The target is an acyl carrier protein from Allokutzneria.

Target sequence: MSWGAEVDAHVVPAEAGGNSQEFDLEEVMGHLREVWSEVLGHADFDNGTNFFEVGGHSVKATSMLIKLRRRVGALLPVREVFDHPTIQGLAVLVQNRIAASGSVSGPRPGRS

Starting binder: MEDEDIEIIAKELSSAADNGGDELDKSDLEDLKEFFEEHAKQSKGNPAAIKLLKIIKKIIKKKS

Co-folded model of the target and the binder:
Amino acid sequence: MSWGAEVDAHVVPAEAGGNSQEFDLEEVMGHLREVWSEVLGHADFDNGTNFFEVGGHSVKATSMLIKLRRRVGALLPVREVFDHPTIQGLAVLVQNRIAASGSVSGPRPGRS
Amino acid sequence: MEDEDIEIIAKELSSAADNGGDELDKSDLEDLKEFFEEHAKQSKGNPAAIKLLKIIKKIIKKKS
């Protein structure tokens, strides 16, 4: 029984839980990009841009987290933005926060 | 929202207002105001939220 054994080593996990309370990392990053654009008033950033280098500050960070909560249902402490000021970093934290609020029993691997 | 986070925000708002407040966007302040009004109601008048609201309202009034 040997067919197509030479598939690409790239692993595509089917880890989407199917629960309405769970978000794919890319979905969370998409929401973050939308919210950053609203709060900053421009879109001159990417997933690795430091929020505080493109017009962000603590009041805008708080507004960003409030707007994000309305989209994904989880609220990060504002101190997390100071420690992880990029969309990619925050998205992981948001995803972990959503998982924790759902009483999740297992860790979820992130996609880069 | 934890009381500790509310106090961090209050300190940042007070510091920014002391520095002239030009970087404080009124639309962001309105977002904070609306959120913490709801939070105070749901928490039956959480003292930290009420204190933060007073600071926000004072800054908004100064900018109008």

The structures and effects on binding described here are a prediction model's presumably reasonable guesses, and none has been measured.

The first design carries Glu12→Gln/Leu32→Lys/Glu34→Thr. In the binder's first helix, Glu12 hydrogen-bonds to target Ser58. In its second, Leu32 rests against target Thr62, Ser63 and Ile66, and Glu34 forms a salt bridge with target Arg70. The calculation strongly disfavors the combination, so the starting sequence remains the working design. The mutant cannot be placed reliably. Burying a charged lysine where leucine sat is a plausible cause, though the other mutations may contribute.

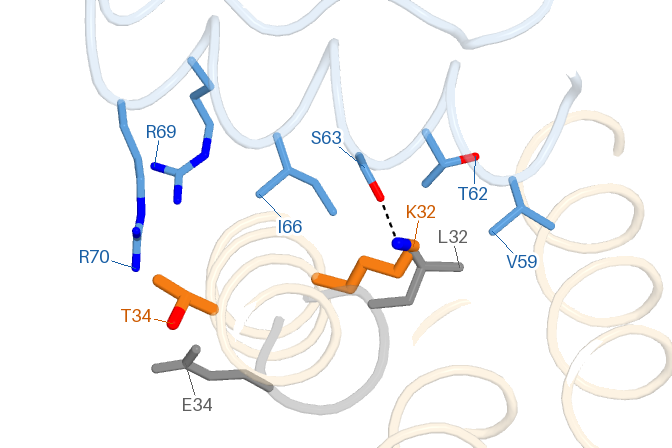
Leu32→Lys/Glu34→Thr near target Thr62, Ile66 and Arg70, with old side chains in gray, new ones in orange and target residues in blue. Dashes in these pictures mark polar contacts in a single prediction; the discussion ignores those that don't recur across predictions.

In Gly21→Ala/Asp28→Asn/Leu32→Ile, the loop glycine has no lasting target contact, Asp28 in the second helix pairs with target Lys60 and touches Ser63, and Leu32 sits as before. Predicted binding is about the same, and the mutations are dropped. Asn28 hydrogen-bonds to target Ser63 without the salt bridge, while Ile32 still meets target Thr62 and Ile66. Gains and losses may cancel.

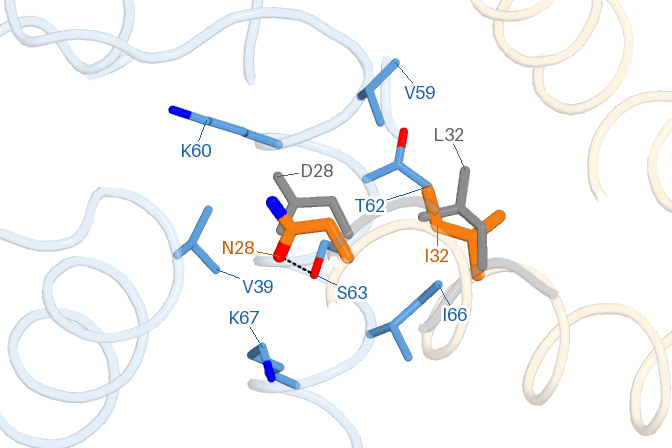
Leu32→Ile/Asp28→Asn beside target Lys60, Thr62, Ser63 and Ile66.

Ile8→Met changes a first-helix residue that only grazes target Val78. The calculation is indifferent, so isoleucine stays. Methionine reaches target Val78 and Phe82, but ordering its flexible side chain may offset the extra packing.

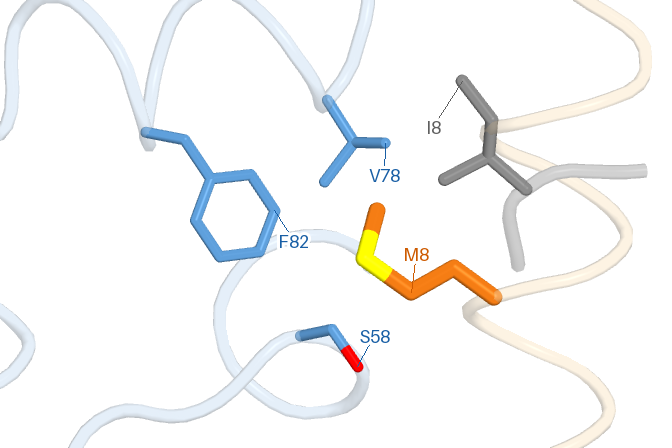
Ile8→Met with target Ser58, Val78 and Phe82.

Phe35→Tyr adds a hydroxyl to a second-helix ring lying against target Ile66, Arg69 and Leu75. This is expected to help, and it enters the working design. Tyrosine keeps the same neighbors, and binder Asp5 gains contact with target Val78. The hydroxyl may suit the polar edge of this hydrophobic patch, although the contacts give no clear explanation.

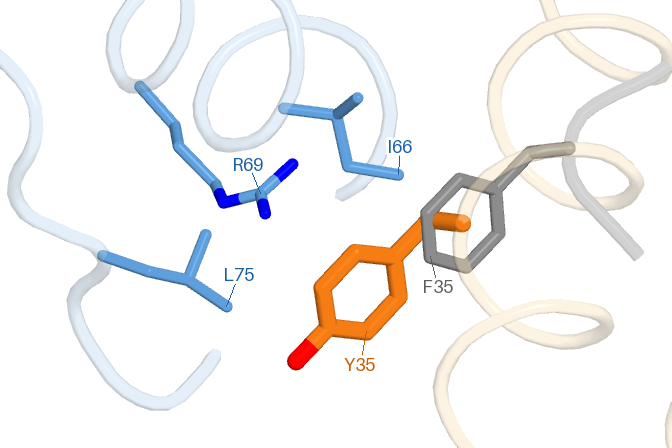
Phe35→Tyr among target Ile66, Arg69 and Leu75.

Glu23→Gly/Gln42→Leu alters two peripheral binder residues: Glu23 in the loop brushes target His57, and Gln42 in the second helix brushes target Arg111 and Ser112. The predicted effect is neutral, and neither is kept. Gly23 makes a backbone hydrogen bond to target His57, Leu42 has no stable partner, and binder Glu12 loses its packing against target Ser58. These small changes may balance.

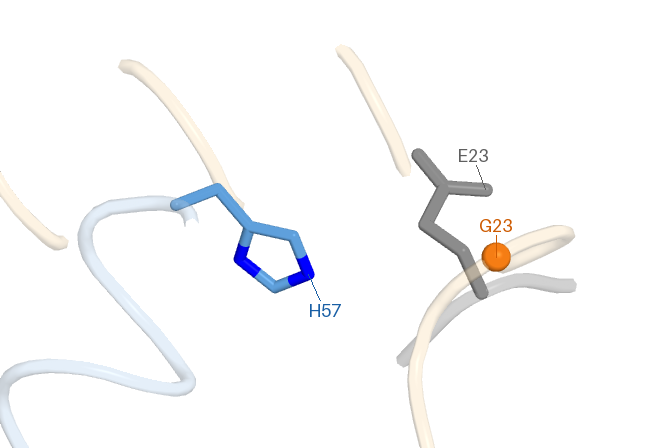
Glu23→Gly next to target His57.

Glu2→Ser replaces an acid at the start of the first helix that pairs with target Arg79. It is expected to hurt badly and is discarded. No trustworthy bound arrangement emerges, suggesting that the salt bridge steadies the binder's N-terminus as it currently sits.

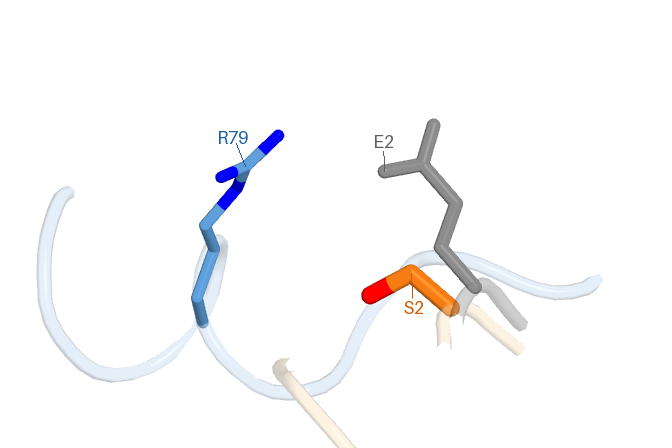
Glu2→Ser with target Arg79.

The next design is Glu2→Lys/Glu23→Asp/Leu24→Tyr. Beforehand, Glu2 pairs with target Arg79, while in the loop Glu23 skims target His57 and Leu24 leans on target Val59. The calculation disfavors it, leaving the working design unchanged. Asp23 stays marginal and Tyr24 covers target His57 and Val59, but Lys2 finds no partner. Binder Met1, Asp5 and Ile9 lose their packing against target Leu75, Pro77 and Val78, respectively. Reversing the charge near the arginine may loosen this end of the helix.

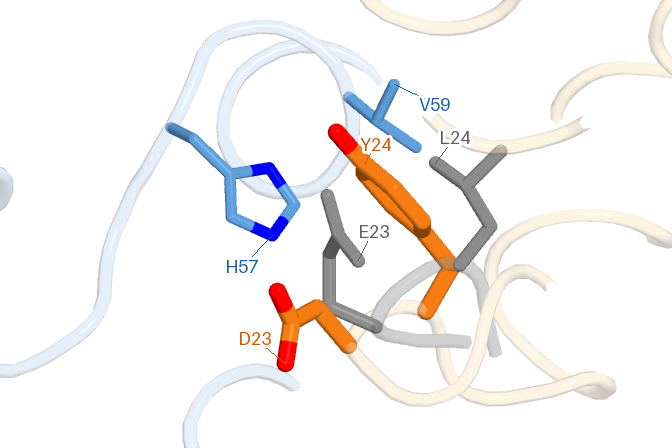
Leu24→Tyr/Glu23→Asp near target His57 and Val59.

Met1→Ser/Glu2→Ser changes both the binder's terminal methionine, which lies on target Leu75, and the acid paired with target Arg79. The pair is favored by the calculation and carried forward. Neither serine holds a steady contact, and the binder shifts. Its Ile9 trades target Val78 for Ser58, its Glu12 gains target Val59, and its Asp31 settles against target Ser63. Binder Leu13 and Asp25 release target Val59 and Lys60, respectively. Since Glu2→Ser alone is strongly disfavored, removing the methionine seems to permit an arrangement that no longer needs the Glu2 salt bridge.

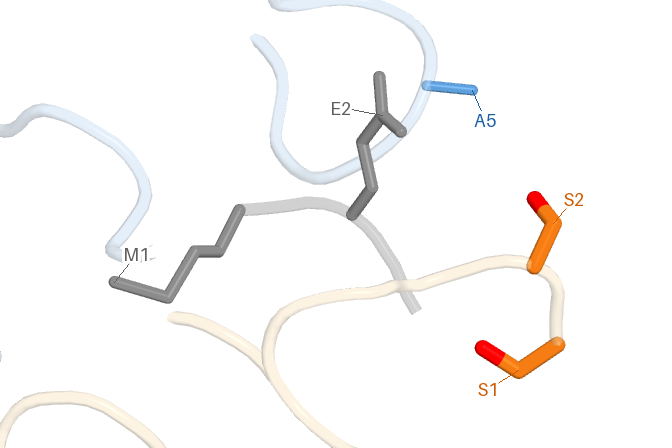
Met1→Ser/Glu2→Ser with target Ala5, the old binder overlaid on the new pose.

Asp5→Ala/Ile9→Val/Glu12→Gln runs along the first helix. Asp5 touches target Val78 and hydrogen-bonds to the Arg79 backbone, Ile9 meets target Ser58 and Thr62, and Glu12 contacts target His57 and Val59 while hydrogen-bonding to Ser58. The set is expected to hurt and is not adopted. Ala5 and Val9 make only glancing contacts, and Gln12 retains just target His57. Lost hydrogen bonds are a likely cost.

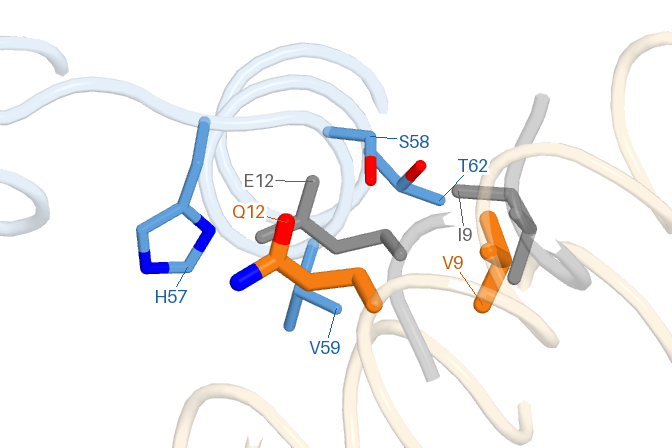
Glu12→Gln/Ile9→Val facing target His57, Ser58, Val59 and Thr62.

Asp5→Ala/Glu12→Gln replaces the same acids, bonded to the target's Arg79 backbone and Ser58, while leaving binder Ile9 intact. The calculation disfavors this design too, and it is set aside. Ala5 hardly reaches target Val78, Gln12 rests on target Ser58, and binder Ile8 leaves target Arg79. Binder Tyr35 gains target Leu65 and a hydrogen bond to the Leu76 backbone, apparently without making up for the lost acids.

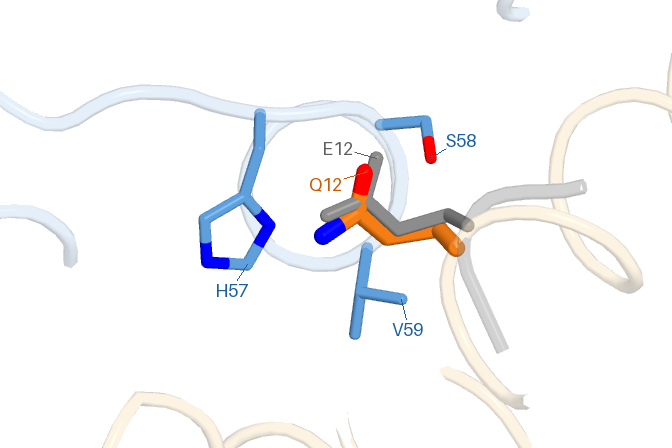
Glu12→Gln beside target His57, Ser58 and Val59.

Ile9→Val/Lys26→Leu shortens the side chain against target Ser58 and Thr62 and replaces a second-helix lysine that has no regular partner. Together they are expected to help, and both join the working design. Val9 now only skims those target residues, and Leu26 stays out of contact, so the contacts do not explain the gain.

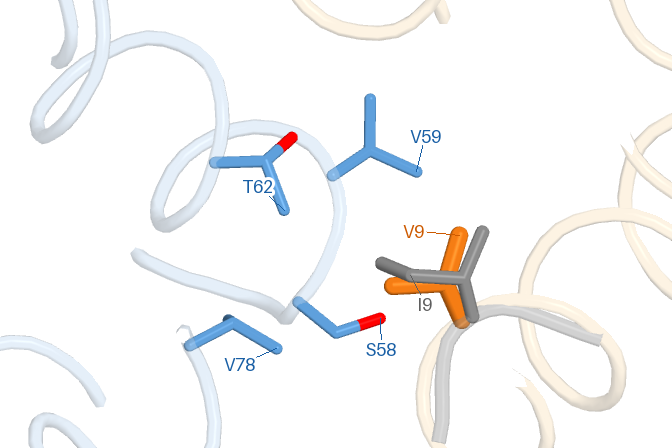
Ile9→Val with target Ser58, Val59, Thr62 and Val78.

In Ser1→Ala/Phe36→Tyr, the terminal serine lightly touches target Arg79, and the second-helix phenylalanine just reaches target Thr62. Strongly disfavored by the calculation, the pair is dropped. Ala1 has no stable contact, and Tyr36 grazes target Thr62 and Val78. Binder Glu4 and Ile8 come off target Arg79, while binder Asp5 exchanges its hydrogen bond to that backbone for packing. Either mutation could be disturbing the hold on this arginine.

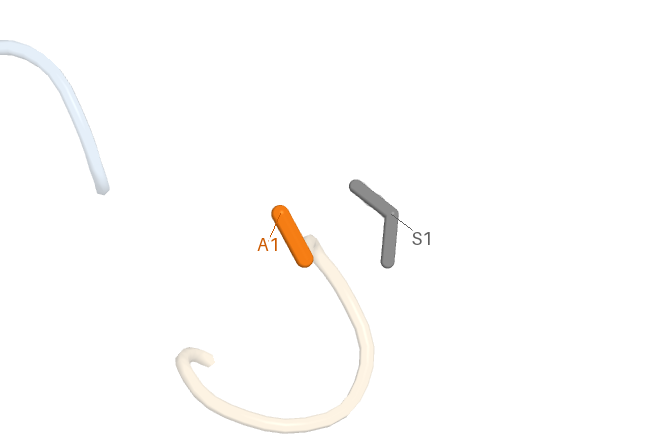
Ser1→Ala, with no target residue near enough to draw.

Asp5→Ala/Glu7→Ala/Glu12→Gln removes negative charge from the first helix. Asp5 holds target Val78 and the Arg79 backbone, Glu7 has no consistent partner, and Glu12 lies against target His57 and Val59. This is expected to hurt greatly, and the working design stands. Gln12 keeps its neighbors and Ala7 remains free, but Ala5 loses the hydrogen bond, and binder Glu4 and Ile8 separate from target Arg79. The contacts point toward Asp5 as the costly loss, without isolating it.

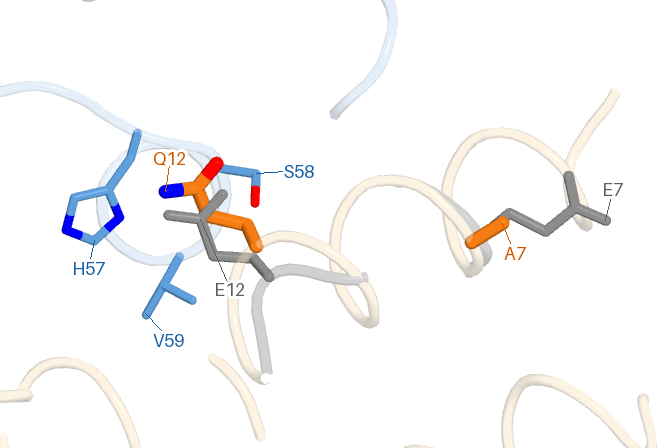
Glu12→Gln/Glu7→Ala with target His57, Ser58 and Val59.

Glu12→Gly/Asp28→Leu/Asp31→Asn spans both contacting helices. Glu12 sits against target His57 and Val59, Asp28 pairs with target Lys60, and Asp31 pairs with target Lys67 and Arg70 while touching Ile66. Both aspartates also hydrogen-bond to target Ser63. The calculation disfavors the set by a wide margin, so none is retained. Gly12 makes little contact, Leu28 lies on target Val59 and Lys60, and Asn31 keeps only its hydrogen bond. Neutral side chains are probably a poor match for this positively charged target helix.

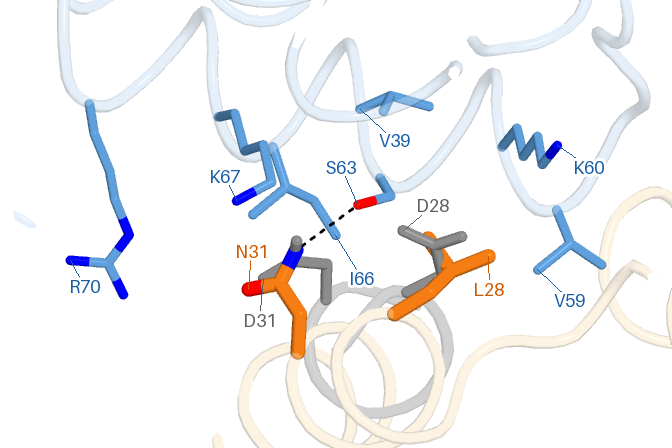
Asp31→Asn/Asp28→Leu opposite target Lys60, Ser63, Lys67 and Arg70.

For Glu12→Gln/Ala16→Phe/Leu32→Val, the existing contacts are Glu12 with target His57 and Val59, and Leu32 with target Val59 and Thr62. Ala16, in the first helix, has none that persist. The calculation favors this combination, which becomes the working design. Gln12 and Val32 preserve their positions' contacts, while Phe16 reaches target His57. Packing between the two rings may supply the gain, though Phe16 is not tested alone.

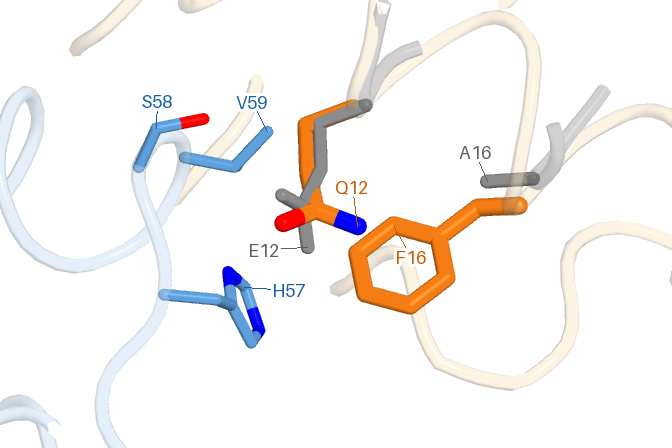
Glu12→Gln/Ala16→Phe around target His57, Ser58 and Val59.

Asp28→Ala trims the binder side chain that pairs with target Lys60 and hydrogen-bonds to target Ser63. It is expected to hurt severely, so aspartate stays. Ala28 scarcely reaches the serine, although binder Asp31 gains packing against target Lys67. Asparagine was tolerated here in an earlier combination, so the hydrogen bond may matter at least as much as the charge.

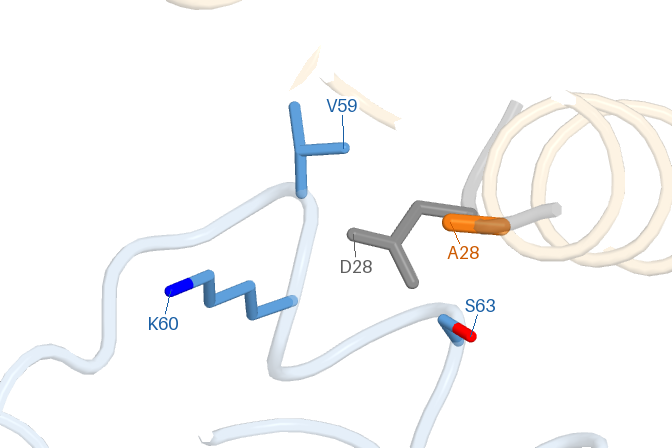
Asp28→Ala near target Val59, Lys60 and Ser63.

Ser1→Trp/Glu34→Tyr replaces a serine that makes a backbone hydrogen bond to target Arg79 and a glutamate that touches target Ile66 and pairs with Arg70. The design is heavily disfavored by the calculation and is not kept. Trp1 spreads over target Thr62, Leu75, Pro77 and Val78 and hydrogen-bonds to the Leu76 backbone, whereas Tyr34 loses contact. Binder Glu4 leaves target Arg79, binder Ile8 loses its hydrogen bond to target Ser58, and binder Gln12 moves from target His57 to Ser58. The lost salt bridge and rearranged first-helix contacts plausibly outweigh the added packing.

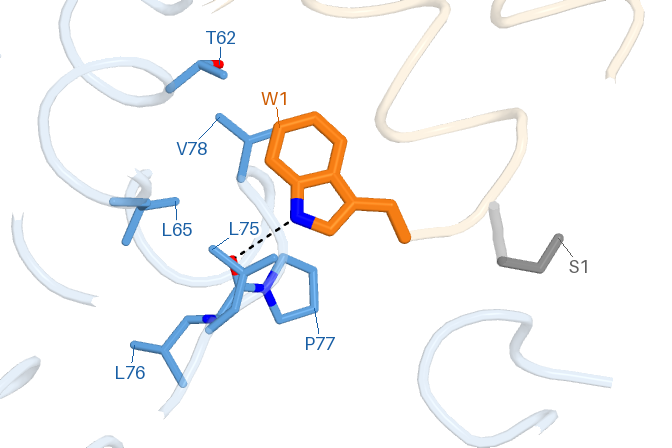
Ser1→Trp among target Thr62, Leu75, Leu76, Pro77 and Val78, with the old binder overlaid on the new pose.

The best design overall carries Met1→Ser/Glu2→Ser/Ile9→Val/Glu12→Gln/Ala16→Phe/Lys26→Leu/Leu32→Val/Phe35→Tyr. The calculation strongly favors it over the start and predicts its interface with confidence.

Final binder: SSDEDIEIVAKQLSSFADNGGDELDLSDLEDVKEYFEEHAKQSKGNPAAIKLLKIIKKIIKKKS

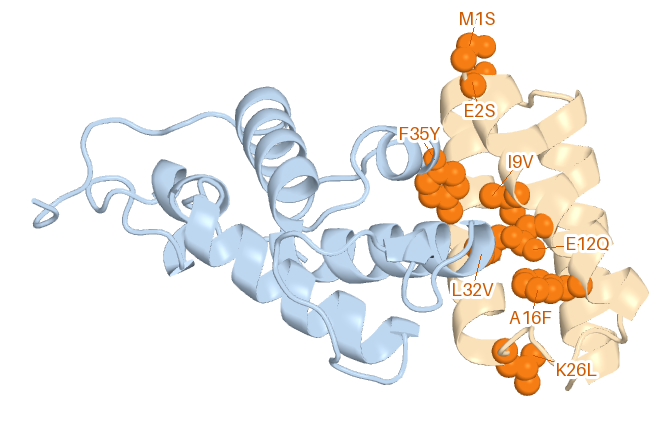
The whole final complex, with the target pale blue, the binder pale orange and side chains that differ from the start as orange spheres.

Against this target, the predictions favor an acidic second helix facing the target's basic one. Binder Asp28 pairs with target Lys60, Asp31 with target Lys67 and Arg70, Glu34 with target Arg70, and Glu38 with target Arg69. Both aspartates also hydrogen-bond to target Ser63. Binder position 32 accommodates leucine, isoleucine or valine against target Thr62. At position 35 tyrosine is preferred to phenylalanine, and in the final model it covers target Thr62, Ile66, Leu75 and Val78 and hydrogen-bonds to the Val78 backbone.

On the binder's first helix, the favored arrangement begins with small terminal serines and places Glu4, Asp5 and Ile8 around target Arg79. Further along, Gln12, Leu13 and an aromatic Phe16 cover target His57 and Val59.

The clearest change to avoid is stripping the polar side chain from binder position 28. Evidence from combined mutations also argues against alanine at 5, lysine at 32, neutral residues at 31 or 34, and a bulky residue at 1. Extra packing is not expected to help when it comes at the expense of the salt bridges and hydrogen bonds along the target's basic helix.